The site on this type III secretion system protein from Enterobacterales posed a problem of mixed chemistry. Its strands placed nonpolar side chains beside acidic and basic ones, so a binder had to cover greasy surface without stranding charges away from water. The binder was a nanobody, numbered here sequentially along its chain. All structures and binding effects were predicted by computation, and none was measured.

Target sequence: MDMDLVVVRNLQLFFRFAELPYTEVKPCMEWRIGQRAVFVEVHQQRILLTTGRLNPQANLEELRTLQQRWRLERFYGIPQRIYLLSTGIMVSCSPHTASGAEFWYQIYKQQYALLKTLEGEWS

Starting nanobody: QVQLVESGGALVQPGGSLRLSCAASGFTVSRYSTRWYRQAPGKEREWVAGMYTIFGKTSYEDSVKGRFTISRDDARNTVYLQMNSLKPEDTAVYYCNVQLGGEYWGQGTQVTVSS

Predicted starting complex, target first:
């Protein structure tokens, strides 16, 4: 597996920024921290970043609510896919190729902030 | 107590197939991600495949895509790696792995692909 060393280093920095438990950098990485889940996927040196709010009782009304609330500018121009799984609701995107750890962290914060609006106001 | 026991490793000819099993105890495979790794002689251990249960995804290392399939049997609490079109470079000890706060490994099972 020939992942670019720049991507590896940015992933390691992202883990530190996001306070994610250490893991060996791999093409797919998954974390569960309470009701928050994070999935990072690497394909051809580009990442797919997904943050989830775990709730088996999540429903389509909540999904539609989040789809109406998200704003492109709050994600720095990176479109978000918002979808429902049996485990909860996910917010996912692929940041542009030239991006790095700090940018990924800013997006990650907004992904989870959006998910948390189901519990209160988005701040 | 978390335990992982790999089995199914064997000597096979190139082009053959094997099915590896990872029997789990102390946790349920339906709730936690499991991964397969391999280590060839003189090489570093490498990730082969993962089943990421929370996100409903599977993923494979490029050299095994289309040949290997990870799956699970929740009733038997077992994860499988179906290996088809085996090549000599697939020769390695195969390990399964789970992360539950700490990382847990099985003992490994030897796969040898040789004519």
């Amino acid at each position: 597996m020939d992942m670019d060393l720049v991507v590896v280093r940015n992933l390691q920095l992202f883990f530190r920024f996001a306070e994610l438990p250490y893991t060996e950098v791999k093409p797919c990485m998954e974390w569960r921290i309470g009701q928050r889940a994070v999935f990072v996927e690497v394909h051809q040196q580009r990442i797919l970043l997904t943050t989830g709010r775990l709730n088996p009782q999540a429903n389509l009304e909540e999904l539609r609510t989040l789809q109406q609330r998200w704003r492109l500018e709050r994600f720095y121009g990176i479109p978000q896919r918002i979808y429902l799984l049996s485990t909860g609701i996910m917010v996912s995107c692929s940041p542009h190729t030239a991006s790095g750890a700090e940018f990924w962290y800013q997006i990650y914060k907004q992904q989870y902030a959006l998910l948390k609006t189901l519990e209160g106001e988005w701040s | 107590q978390v335990q992982l026991v790999e089995s199914g490793g064997a000597l096979v000819q190139p082009g053959g197939s094997l099915r590896l099993s990872c029997a789990a105890s102390g946790f349920t495979v339906s709730r936690y991600s499991t991964r397969w790794y391999r280590q060839a002689p003189g090489k570093e251990r490498e990730w082969v495949a993962g089943m990421y249960t929370i996100f409903g995804k599977t993923s494979y290392e490029d050299s095994v895509k289309g040949r290997f399939t990870i799956s699970r049997d929740d009733a038997r609490n077992t994860v499988y790696l179906q290996m088809n079109s085996l090549k000599p470079e697939d020769t390695a000890v195969y390990y399964c792995n789970v992360q539950l706060g700490g990382e847990y490994w099985g003992q490994g099972t030897q796969v040898t692909v040789s004519s």

## Variant 1

S33->A, Y52->R and F55->I came first. In CDR1, S33 had hydrogen-bonded to target E30. In CDR2, Y52 had bonded to the target's C28 backbone and lain against C28, E30 and F39, while F55 had covered target E30, A37, V38, F39, T50 and M90. The variant ranked far lower than the start, with no reliable pose. Losing two rings and a hydroxyl probably removed too much complementarity.

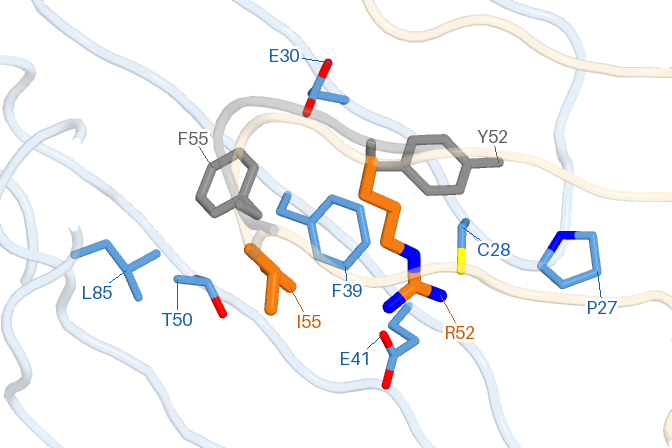
F55->I and Y52->R overlaid on the earlier pose near target C28, E30 and F39, with old side chains gray, new ones orange and target residues blue. In every panel, a dashed line is a polar contact in that particular model; some don't hold up in repeat predictions, and the text doesn't count them.

## Variant 2

S33->D and Y52->G replaced the same hydrogen-bonding serine and tyrosine. This was a much poorer predicted binder, and its placement was uncertain. Aspartate may have repelled target E30, while glycine left nothing to cover target F39.

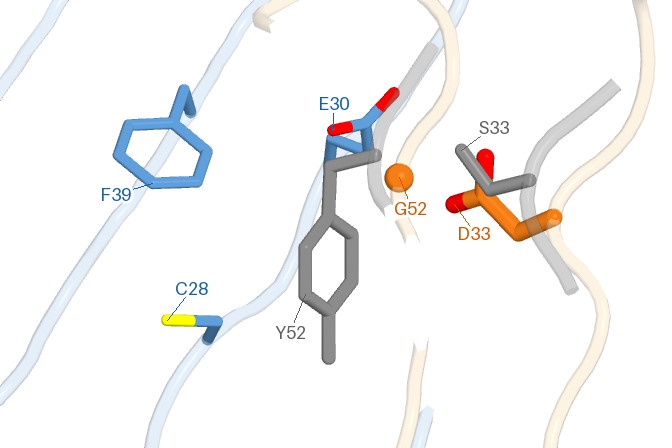
Y52->G and S33->D near target C28, E30 and F39.

## Variant 3

T53->Y, F55->M and G56->K reworked CDR2. T53 had grazed target E30, F55 had filled the largely nonpolar patch, and G56 had lacked a steady partner. The variant ranked higher and became the best design so far. Y53 rested on target T87, and K56 brushed target S86 and T87. M55 retained target F39, T50 and M90 and bonded to E30 through backbone. Wider coverage around T87 may have helped.

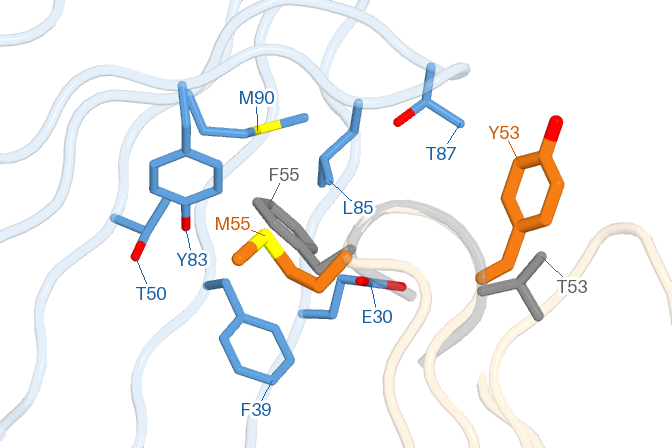
F55->M and T53->Y near target E30, F39, T50, T87 and M90.

## Variant 4

S33->G, M55->A and K56->P altered the serine bonded to target E30, the methionine on target F39, T50 and M90, and the lysine beside target S86. The ranking fell far lower, and no dependable pose emerged. Alanine probably underfilled the patch, and proline may have distorted the loop.

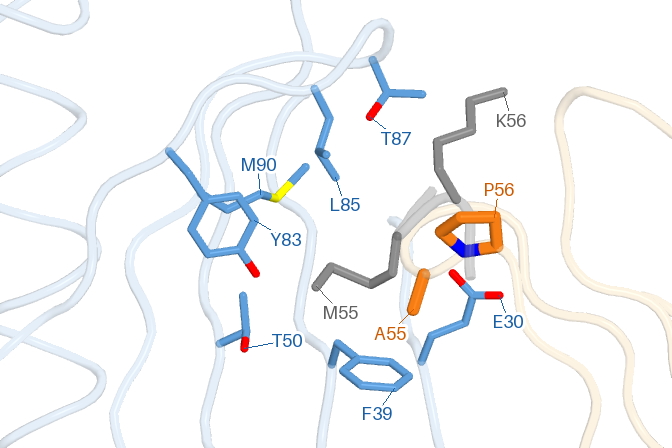
M55->A and K56->P near target F39, T50, L85 and M90.

## Variant 5

Y52->F was paired with I54->N. Y52 had lain on target C28, E30 and F39. I54 had touched target E30, R32, A37 and L54, with backbone hydrogen bonds to E30 and T87. A far poorer predicted binder resulted, without a settled pose. Asparagine plausibly suited the nonpolar neighbors badly, though the missing tyrosine hydroxyl could also have mattered.

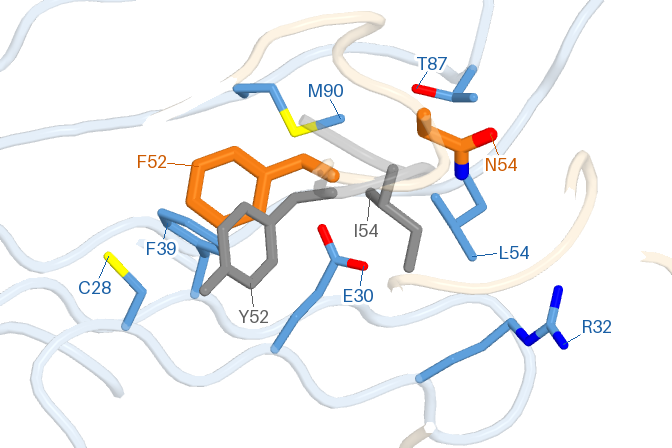
I54->N and Y52->F overlaid on the earlier pose near target E30, R32, F39 and L54.

## Variant 6

R35->W, Y52->F and I54->K changed those two CDR2 residues again, plus an arginine lying against the like-charged target K26. The variant ranked far lower and could not be placed reliably. Any relief of repulsion was perhaps outweighed by bringing lysine near target R32.

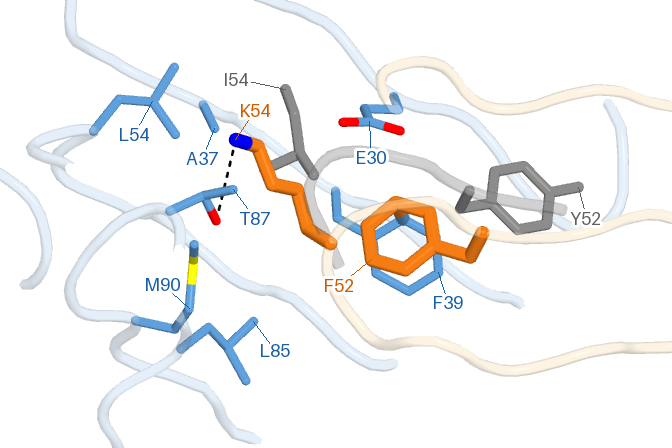
I54->K and Y52->F near target E30, A37, F39 and L54.

## Variant 7

Y32->A, S33->A and Y52->I removed a tyrosine with no steady target contact, the hydroxyl bonded to target E30, and the ring on target C28, E30 and F39. Predicted binding was far poorer, and the pose doubtful. Branched isoleucine probably could not reproduce a flat aromatic face.

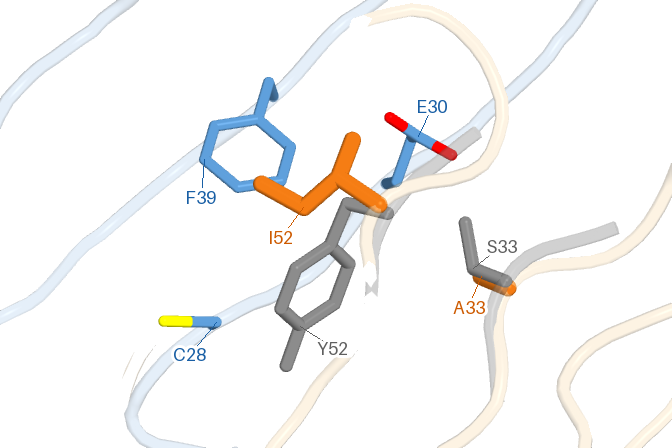
Y52->I and S33->A overlaid on the earlier pose near target C28, E30 and F39.

## Variant 8

M55->F restored the original ring where methionine had touched target F39, T50 and M90. Alongside it, Q99->G removed a CDR3 side chain that had skimmed target Y22 and T23. This better predicted binder became the best design so far. F55 added target A37 and V38, while G99 had no steady partner. Elsewhere, K56 reached target L85 and L100 gained target E30 and R32, although I54 lost E30. The ring may have filled the patch better, or glycine may have let CDR3 settle closer.

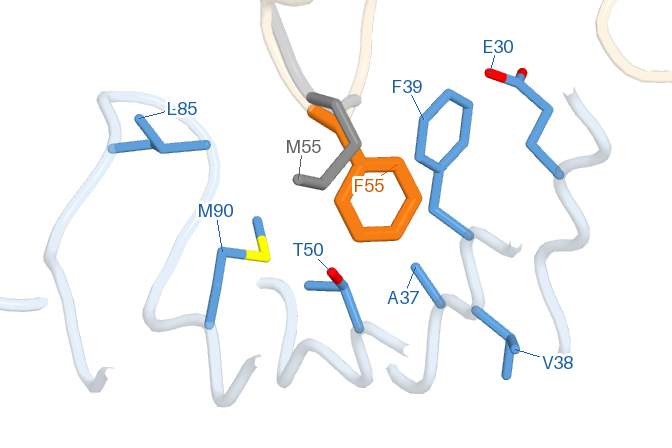
M55->F near target A37, V38, F39, T50 and M90.

## Variant 9

S33->W, K56->L and L100->F replaced residues touching, respectively, target E30, target L85, and the target's E30, W31 and R32. The variant ranked far lower, with no trustworthy pose. Two bulky rings may have crowded the region around E30.

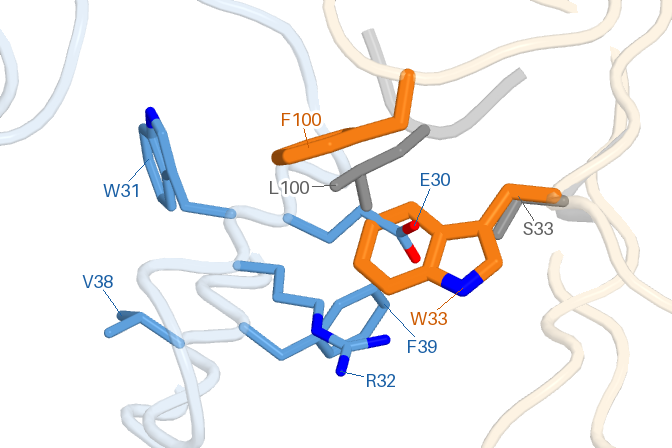
L100->F and S33->W overlaid on the earlier pose near target E30, W31 and R32.

## Variant 10

I54->D and K57->L were tried together. I54 had touched target R32, A37, L54 and T87, while K57 had lain on target F39 and formed a salt bridge with E41. The result was a far poorer predicted binder of uncertain orientation. Likely costs were the forfeited salt bridge and a carboxylate placed against nonpolar surface.

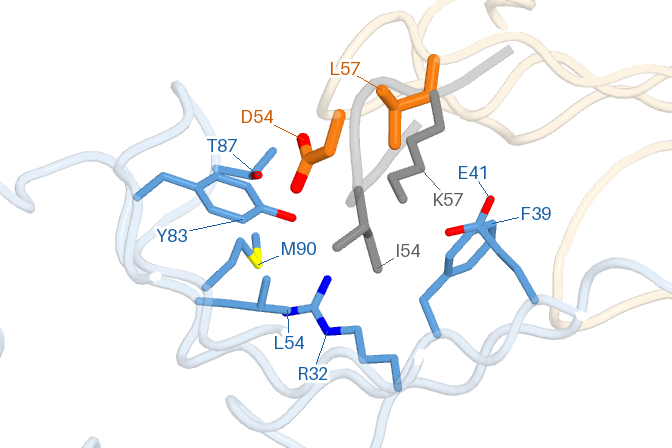
I54->D and K57->L overlaid on the earlier pose near target R32, F39, E41 and L54.

## Variant 11

Y52->R, F55->G and S59->T changed both rings flanking target F39 and a serine that grazed target C28 and E41. The variant ranked much lower and found no convincing pose. Stripping away the aromatic packing seemed a likelier cause than threonine's extra methyl group.

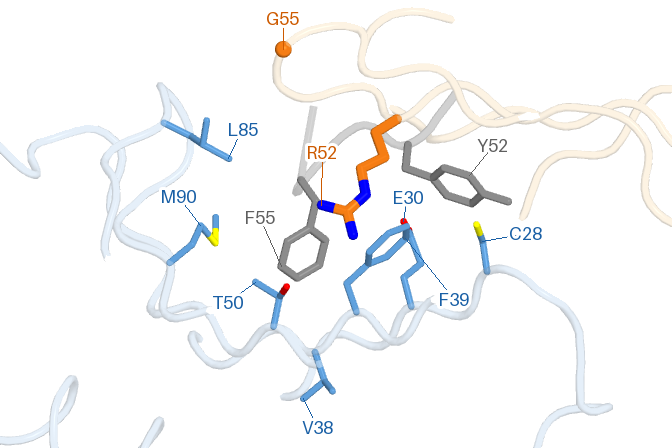
F55->G and Y52->R overlaid on the earlier pose near target C28, V38, F39 and M90.

## Variant 12

S33->F, F55->Y and L100->M altered the hydrogen bond donor to target E30, the ring on the nonpolar patch, and the leucine along target E30, W31 and R32. It was a far poorer predicted binder, with an unresolved pose. Phenylalanine could not keep the serine's bond, and tyrosine may have buried an unpaired hydroxyl.

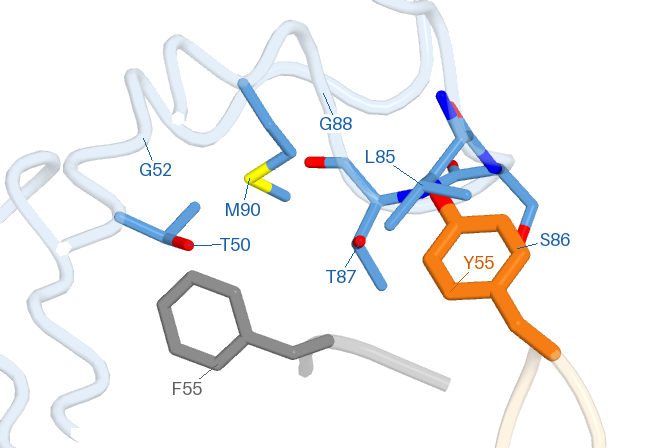
F55->Y overlaid on the earlier pose near target T50, L85 and M90.

## Variant 13

Y53->K and K57->R exchanged the ring on target T87 and the lysine paired with target E41. The variant ranked lower. R57 kept the salt bridge and the contact with target F39, but K53 only brushed target E30 and T87. Weaker packing at T87 may have explained the decline, despite new hydrogen bonds from I54 to target E30 and from K56 to target S86.

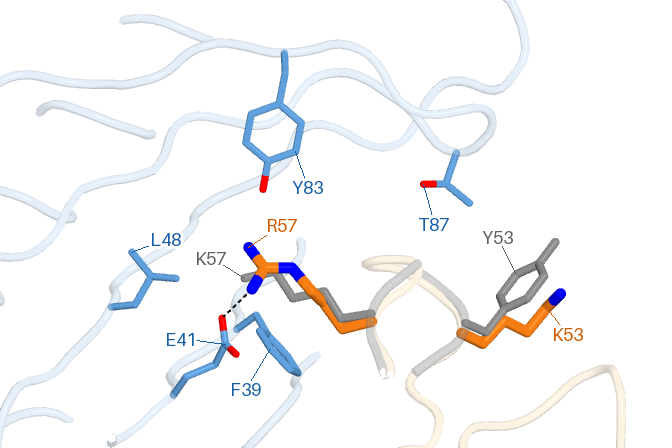
K57->R and Y53->K near target F39, E41 and T87.

## Variant 14

V29->I, S59->G and L100->V came next. V29 had lacked a steady partner, S59 had skimmed target C28 and E41, and L100 had lain along target E30, W31 and R32. Ranking higher, this became the best design so far. I29 made no steady contact, G59 grazed C28, and V100 kept the leucine's partners. Framework W47 regained target K26, and F55 regained target E30. Smaller side chains perhaps allowed closer seating, but the contacts singled out no substitution.

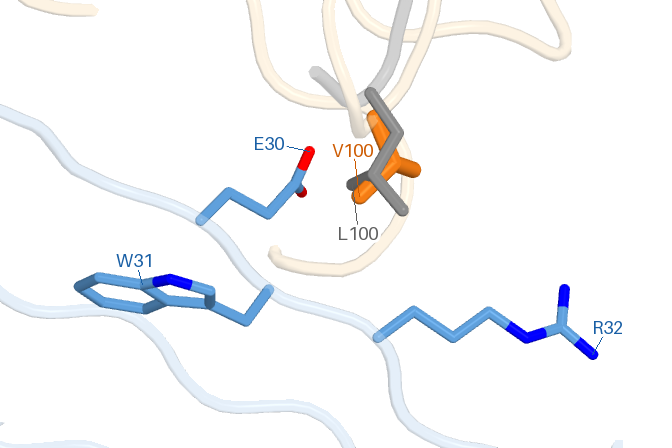
L100->V near target E30, W31 and R32.

## Variant 15

Y52->H, K56->Q and V100->Y replaced the ring on target C28, E30 and F39, the lysine on target L85, and the valine along target E30, W31 and R32. Predicted binding was far poorer. H52 hydrogen-bonded to target E30 but lost C28, and Q56 kept target L85 while bonding to S86. Y100 lost target W31 and hardly reached E30 or R32. The new hydrogen bonds apparently did not repay the lost packing.

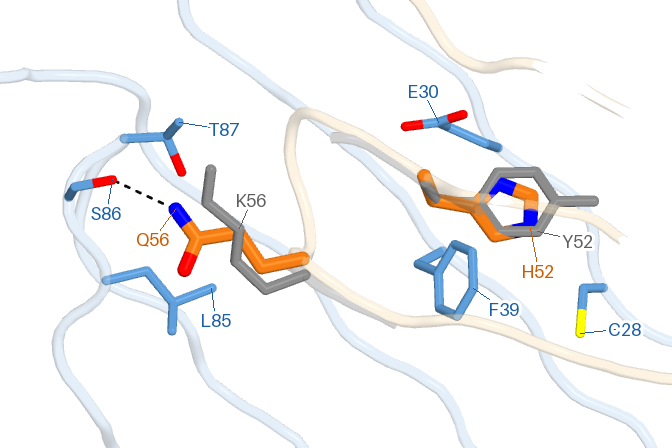
Y52->H and K56->Q near target C28, E30, F39, L85 and S86.

## Variant 16

I54->H, F55->I and K57->W changed the isoleucine on target E30, R32, A37 and L54, the ring on the nonpolar patch, and the partner of target E41. The variant ranked far lower, without a credible pose. Reshaping both nonpolar contacts while removing the salt bridge probably left too little support.

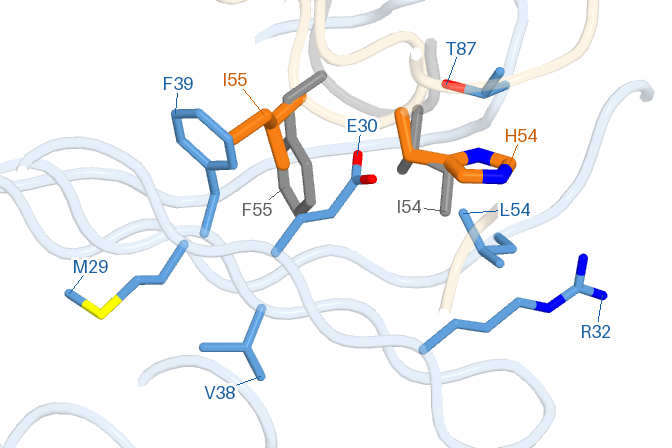
F55->I and I54->H overlaid on the earlier pose near target E30, R32, F39 and L54.

## What the predictions favored

Variant 14 was the best overall, a far better predicted binder than the start, with a confidently modelled interface. It carried V29->I, T53->Y, G56->K, S59->G, Q99->G and L100->V.

Final nanobody: QVQLVESGGALVQPGGSLRLSCAASGFTISRYSTRWYRQAPGKEREWVAGMYYIFKKTGYEDSVKGRFTISRDDARNTVYLQMNSLKPEDTAVYYCNVGVGGEYWGQGTQVTVSS

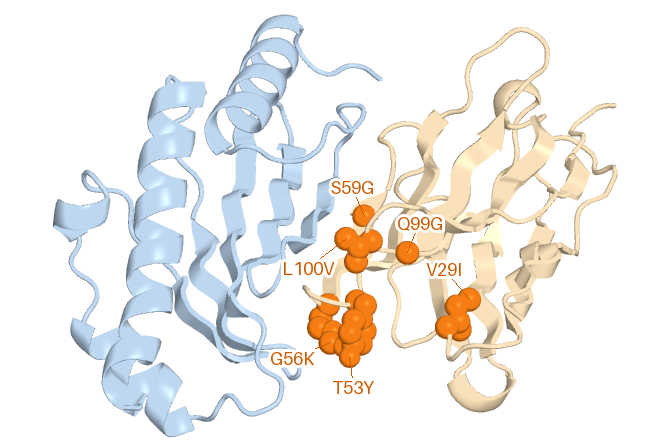
The whole final complex, with the target pale blue, the binder pale orange and side chains differing from the start as orange spheres.

No substitution was tested alone, so these preferences remained inferences. CDR2 carried most of the interface. The predictions favored tyrosine at binder position 52 over target C28, E30 and F39, and nonpolar isoleucine at 54 against target A37 and L54. At 55 they favored phenylalanine on the patch around target F39 and M90, with methionine tolerated.

Around that core, they favored a small hydrogen bond donor at 33 for target E30 and a positive side chain at 57 for target E41. Tyrosine at 53 and lysine at 56 covered target T87 and L85, while valine or leucine at 100 suited target W31 and its neighbors.

The changes to avoid were those that accompanied much lower rankings: replacing S33 or Y52, putting polar or charged groups at 54, shrinking 55 or adding a hydroxyl there, removing the charge at 57, and placing an aromatic ring at 100.